How do you hold on to a protein surface where exposed hydrophobic side chains sit among glycines, charged residues and a stretch of strand backbone? A binder has to cover the greasy parts without leaving polar groups buried and unpaired. That is the problem at this site on the probable transcription termination protein NusA from Archaea (the sequence may be just one domain), and the binder here is a nanobody. Every structure and every effect on binding below is a model's computed judgment, and none has been measured.

Target sequence: MATATYDTEMIRTLSMFESLTDVEARDCMMKEDEAYFIVPEGKAGMAIGKGGKVVKKVQNQLGKNVKIFEYKDNLGAFVNNLVSVDIRSLDIQDTEDGKTVEINVSNDNKGQLVGRDGENIDSIRDILKRTHNVNEVTVK

Starting nanobody: EVKLVESGGGLVQPGGSLRLSCAASGSVSGILGYGWYRQTPGKQRDLVADIWTSGKTNYGDSVKGRFTISRDNTKNTVYLQMNSLKPEDTAVYYCYGYNGYLIQYWGQGTQVTVSS

Modelled complex:
């Protein structure tokens, strides 16, 4: 059973998020220019707010671009939440160390999925490790 | 990528009704919410209605009680039922969507004209 461990900055960030949005996020991940929040299923609308007004308060408070994803217990469904491009197929395998995920996309979509210097796929890897004990994510 | 295509606009008399449709295709599983904005020439877009994955809906004050937003998950289609139409409802109506990256996807717009 995976246990999330939060440092002091994460605890403060999660508390700020709840204060502004009235949504108790399950997790967050802070990057230099971006912050990711994993919210309970069905809560993204509240966190974003009418016309995006609530999430803009979060962005202003953090000085970062914010991304919001709804948690799904089903790994395949959660991977679909985390990507913004069409996925040709997903291959999910159980291993002794956890799970592996292979994401098959068209060549035209690989760049968007991977991101500049691999930043987007690395963020997806970090999220999936924390949420579903995924040790390896590859893009094919 | 998400593609949104509106339909159902047209000319209608005051007091009449129209139903707008917005068909979504592409990476739709990641969409957190859909909605409708409208715009008259020279003015900013106004929120008409939105609907989220929870089923929660919101309406602009000027349309509350007259317009209803709904979603057919099996068809990936969002509807705007517009009743008791008034001349001030004349506008281009745009479908939009949000994903988790807070990218807004917009349709091309459909004209609704309420006139005698």
């Amino acid at each position: 059973m995976a246990t999330a461990t939060y440092d002091t900055e994460m605890i403060r960030t999660l508390s700020m998020f709840e204060s502004l949005t009235d949504v108790e996020a399950r997790d967050c991940m802070m990057k230099e220019d971006e912050a990711y929040f994993i919210v309970p299923e069905g809560k993204a609308g509240m966190a974003i707010g009418k016309g995006g007004k609530v999430v803009k308060k979060v962005q202003n408070q953090l000085g970062k671009n914010v991304k919001i994803f709804e948690y799904k217990d089903n790994l395949g469904a959660f991977v679909n939440n985390l990507v913004s491009v069409d996925i040709r197929s997903l291959d999910i395998q159980d291993t002794e160390d956890g799970k592996t995920v292979e994401i098959n996309v068209s060549n035209d979509n690989k760049g968007q999925l991977v991101g500049r210097d691999g930043e987007n796929i690395d963020s997806i890897r970090d999220i999936l490790k924390r949420t579903h004990n995924v040790n390896e994510v590859t893009v094919k | 990528e998400v593609k949104l295509v509106e339909s159902g606009g047209g000319l209608v008399q005051p007091g009449g009704s129209l139903r707008l449709s917005c068909a979504a295709s592409g990476s739709v599983s990641g969409i957190l919410g859909y909605g409708w904005y409208r715009q008259t020439p020279g003015k900013q877009r106004d929120l008409v209605a939105d609907i989220w994955t929870s089923g929660k809906t919101n309406y602009g004050d000027s349309v509350k009680g007259r317009f209803t937003i709904s979603r057919d998950n099996t068809k990936n289609t969002v509807y705007l039922q517009m009743n008791s139409l008034k001349p001030e409802d004349t506008a281009v109506y745009y479908c939009y969507g949000y994903n988790g990256y807070l990218i807004q996807y917009w349709g091309q717009g459909t004209q609704v004209t309420v006139s005698s």

Numbering runs sequentially along each chain and follows no antibody scheme. Each variant is made from the running best and compared with it.

N99F, in CDR3, scores far below the starting design. The nanobody's Asn99 only grazes target Ser84, yet with phenylalanine there the model cannot settle on a binding mode. That faint contact doesn't explain the drop; perhaps the asparagine supports the loop's shape, or the ring has no room. Asn99 stays.

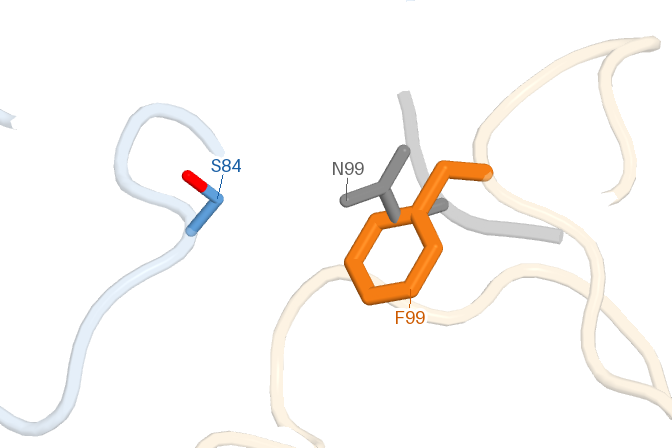
N99F laid onto the earlier design's pose near target Ser84, with the old side chain in gray, the new one in orange and target residues in blue. The close-ups each come from a single predicted structure, whose polar contacts are dashed; the description keeps to bonds found in a majority of the models.

L102F, further along CDR3, has a strongly negative predicted effect. The leucine rests against a hydrophobic patch made of target Ile48, Val55 and Val66, whereas the phenylalanine variant cannot be placed reliably. A larger, flatter side chain probably fits this patch poorly, so leucine is kept.

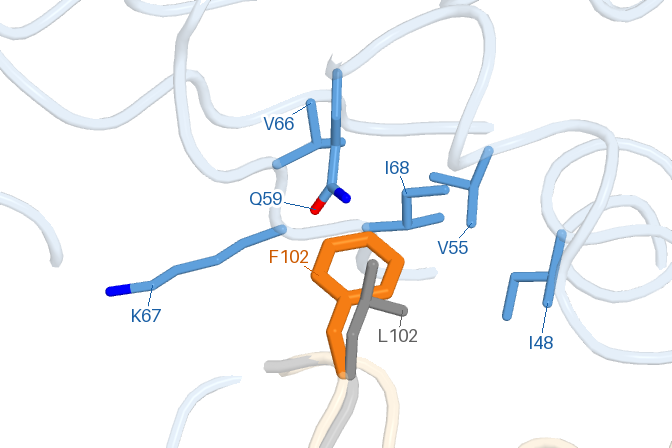
L102F overlaid on the earlier pose, with target Ile48, Val55, Val66 and their neighbors.

With S27L in CDR1, the nanobody is less likely to bind, by the model. Its Ser27 touches target Val85 and hydrogen-bonds to target Asp86 through both side chain and backbone. Leucine has no hydroxyl to offer, which may be why the predicted complex becomes uncertain. The starting design remains the running best.

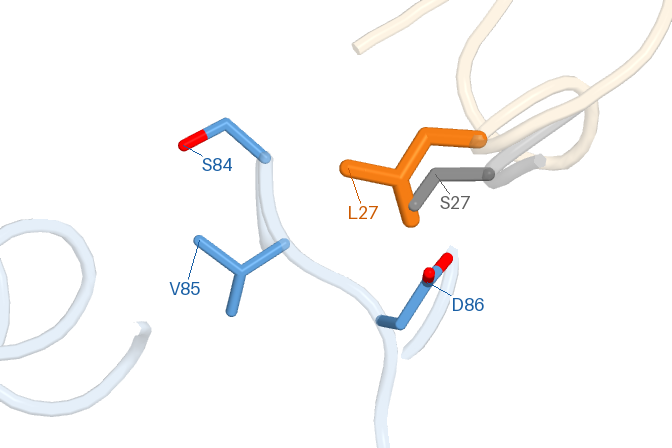
S27L beside target Ser84, Val85 and Asp86.

S54G trims a side chain from CDR2, and the modelled interface improves. The serine lies against target Gly42, while the new glycine hardly reaches it, so extra contact is not the explanation. Glycine may relieve crowding or let the CDR2 turn adopt a more comfortable conformation. This mutation is carried forward.

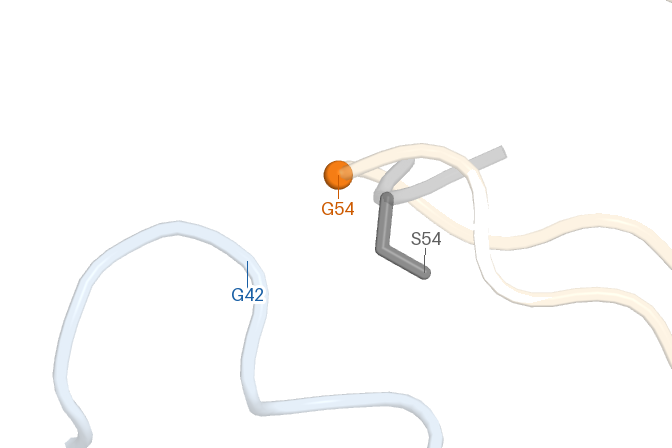
S54G next to target Gly42.

K56V, also in CDR2, scores far below the new running best. The nanobody's Lys56 leans on target Met46, presumably through its long hydrocarbon stem, and with valine the model finds no dependable arrangement. A short side chain that branches close to the backbone may be unable to span that gap. The mutation is dropped.

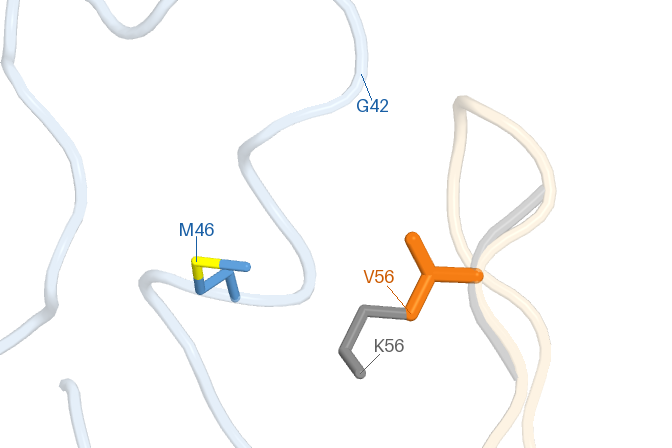
K56V superimposed on the earlier pose, with target Gly42 and Met46.

L102V makes binding much less likely, by the model. In the running best, the nanobody's Leu102 contacts target Ile48 and Val55; shorten it by a carbon and the placement of the nanobody becomes doubtful. Since larger phenylalanine also fares badly, the patch seems to select for leucine's reach and shape as well as its hydrophobicity. Leu102 stays.

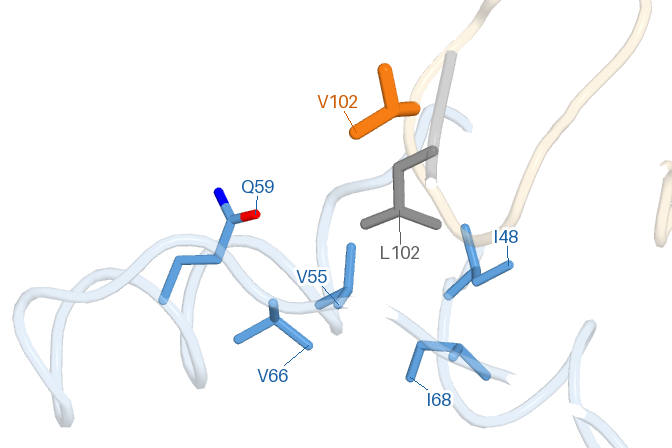
L102V laid onto the earlier pose among target Ile48, Val55, Gln59, Val66 and Ile68.

Y98L, in CDR3, scores far above the running best and is adopted. Both tyrosine and leucine contact target Ile48, and the only other change is that the nanobody's Leu32 no longer touches target Glu70. The contacts alone don't account for so large a gain. One plausible reading is that leucine nests against the isoleucine more easily than a rigid ring with a hydroxyl to accommodate.

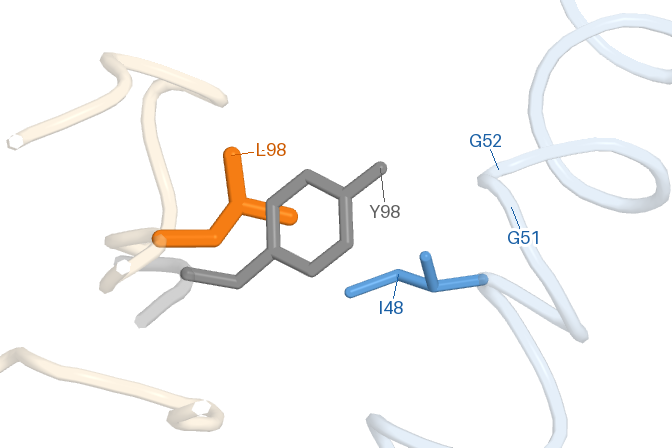
Y98L with target Ile48, Gly51 and Gly52.

Y101L makes the same exchange elsewhere in CDR3, and the modelled interface deteriorates sharply. The nanobody's Tyr101 sits against target Lys67, Phe69, Leu82, Ser84 and Asn120, hydrogen-bonding to Asn120 and the backbone of Leu82. Leucine retains only the contacts with Lys67 and Phe69. Elsewhere, binder Leu102 picks up target Val66, while binder Thr53 loses its packing against target Glu70. The tyrosine, which is kept, appears to supply both a broad nonpolar face and a well-placed polar tip.

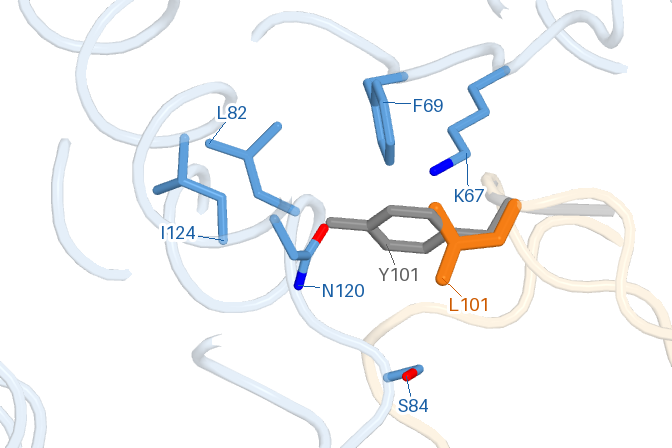
Y101L surrounded by target Lys67, Phe69, Leu82, Ser84, Asn120 and Ile124.

For T53D in CDR2, the predicted effect is strongly negative. The threonine both touches and hydrogen-bonds to target Glu70, and the aspartate variant yields no trustworthy complex. The likely reason is that a hydrogen-bond donor has been replaced by a negative charge facing another carboxylate. Threonine is retained.

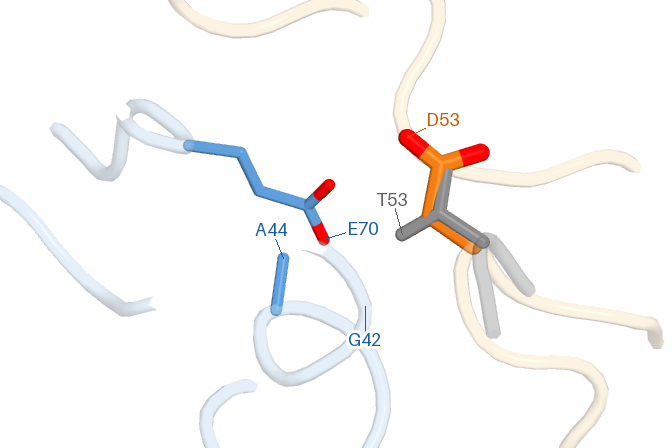
T53D overlaid on the earlier pose, near target Gly42, Ala44 and Glu70.

I103V scores about level with the running best. Neither side chain at this CDR3 position makes a persistent contact with the target, which fits the indifference to losing a methyl group. The running best keeps its isoleucine.

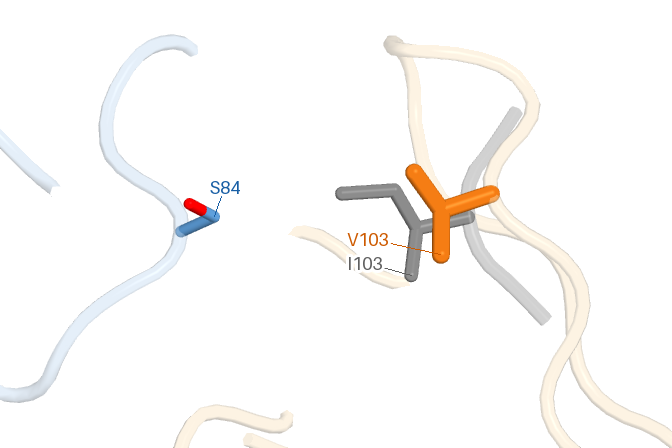
I103V shown with target Ser84.

Y101E leaves the nanobody less likely to bind, by the model. Glutamate still touches target Lys67 and forms a hydrogen bond to target Ser84, but it gives up the tyrosine's other packing and its original hydrogen bonds. Binder Ser27 gains a hydrogen bond to target Asp86 and binder Leu102 reaches target Val66, while binder Leu32 loses target Ile48. The new contacts apparently do not make up for the ring, and the mutation is set aside.

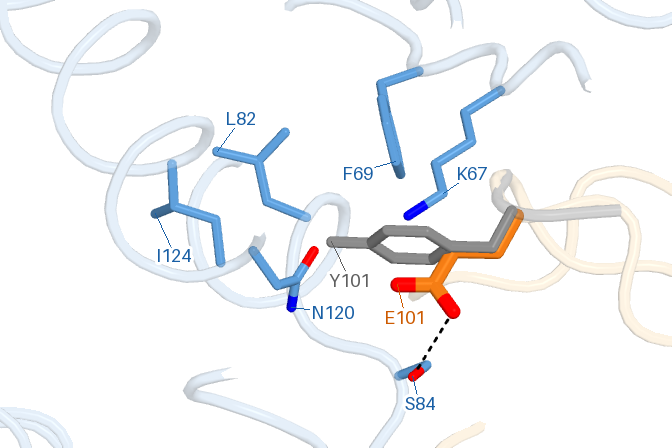
Y101E with target Lys67, Phe69, Ser84, Asn120 and nearby residues.

K56Y has a positive predicted effect and joins the running best. Where lysine contacts only target Met46, tyrosine covers both Gly45 and Met46 on the target helix. Glycine leaves an open patch of helix surface that could suit a flat ring, and a need for reach would also fit the valine result. In addition, the nanobody's framework Asp61 forms a salt bridge with target Lys50 and its Leu32 loses contact with target Ile48, so the benefit may not be entirely local.

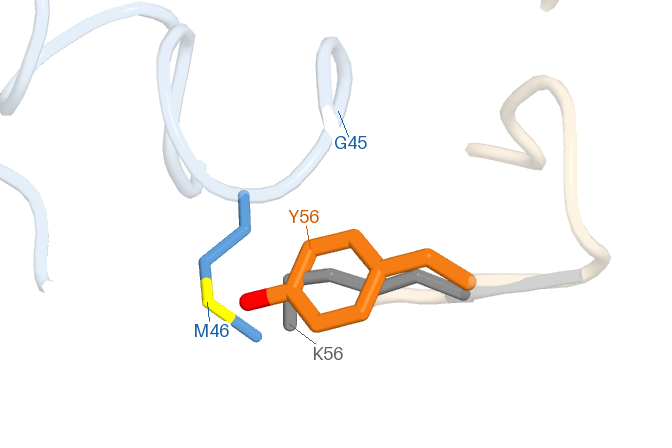
K56Y against target Gly45 and Met46.

Y101V scores far below this updated design. Valine holds on to target Lys67 alone, losing the rest of the tyrosine's packing and the hydrogen bonds to target Leu82 and Asn120. Binder Leu32 regains target Ile48, but that is evidently little compensation. Valine seems too short to bridge the site, and tyrosine stays.

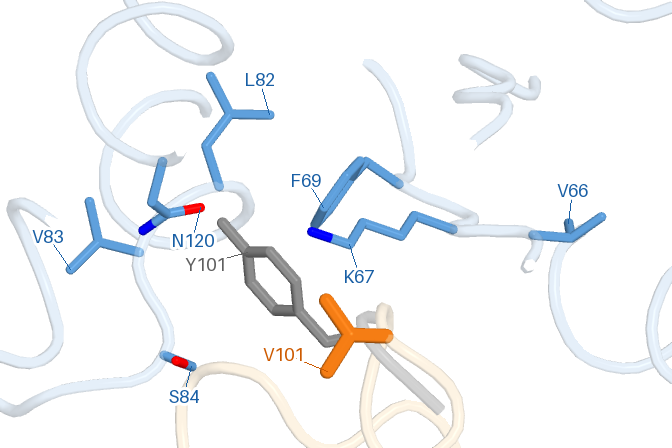
Y101V among target residues including Lys67, Phe69, Leu82 and Asn120.

With Y101A the modelled interface deteriorates, and the running best is unchanged. Alanine likewise touches only target Lys67. The penalties for alanine and glutamate are milder than those for valine and leucine, an order the contacts don't explain, and the comparisons do not all share a parent. What the replacements have in common is the loss of the ring and its hydroxyl.

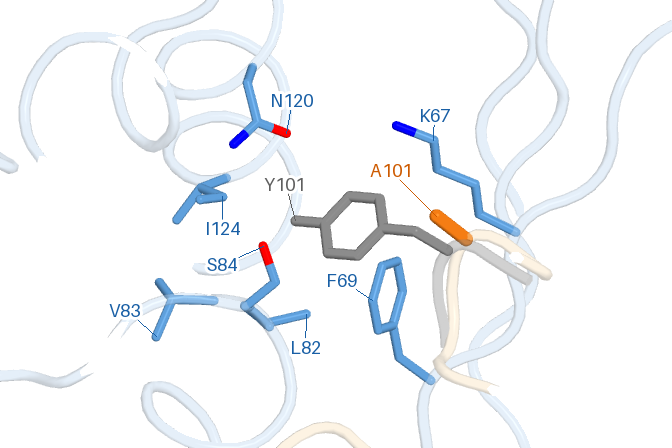
Y101A with target Lys67, Phe69, Leu82, Asn120 and their neighbors.

G100W, in CDR3, is much less likely to bind, by the model. The glycine makes a backbone-to-backbone hydrogen bond with Ile68 on the target strand. Tryptophan preserves that bond and even adds contacts with target Phe69 and Asn81, so lost contacts cannot be the cause. The bulky side chain may strain a loop conformation that glycine adopts easily, and it is not kept.

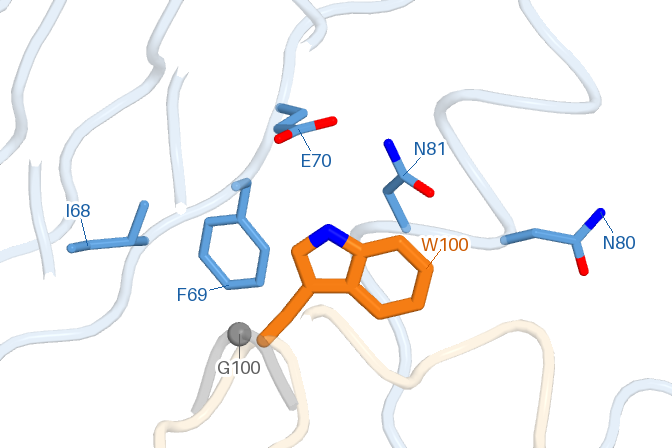
G100W near target Ile68, Phe69, Glu70, Asn80 and Asn81.

The best design overall combines S54G, Y98L and K56Y. It scores far above the starting nanobody, and the model is confident in its interface.

Final sequence: EVKLVESGGGLVQPGGSLRLSCAASGSVSGILGYGWYRQTPGKQRDLVADIWTGGYTNYGDSVKGRFTISRDNTKNTVYLQMNSLKPEDTAVYYCYGLNGYLIQYWGQGTQVTVSS

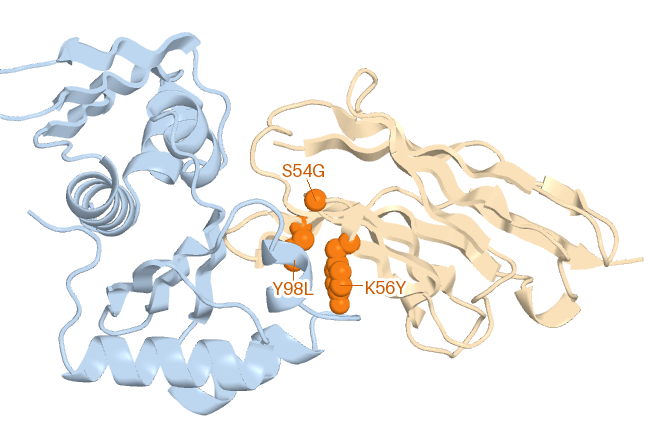
The whole final complex, with the target in pale blue, the nanobody in pale orange and the side chains that differ from the start as orange spheres.

For this target, the predictions favor a CDR3 that lies along the strand and fits closely on either side of it. That means glycine at binder position 100, pairing with the backbone of target Ile68, and tyrosine at 101, covering target Lys67 and Phe69 while hydrogen-bonding to target Leu82 and Asn120. Leucines are preferred at binder positions 98 and 102, on the hydrophobic patch around target Ile48.

In CDR2, the model prefers glycine at 54 and tyrosine at 56, which joins binder Trp52 over the helix around target Gly45. Polar partners complete the modelled interface: binder Ser27 for target Asp86, binder Thr53 for target Glu70, and binder Asp61 for target Lys50, though neither Asp61 nor Trp52 is tested by mutation. On the nanobody, the predictions argue against an acid at 53, leucine at 27, valine at 56 or 102, large rings at 99, 100 or 102, and every tested replacement of Tyr101.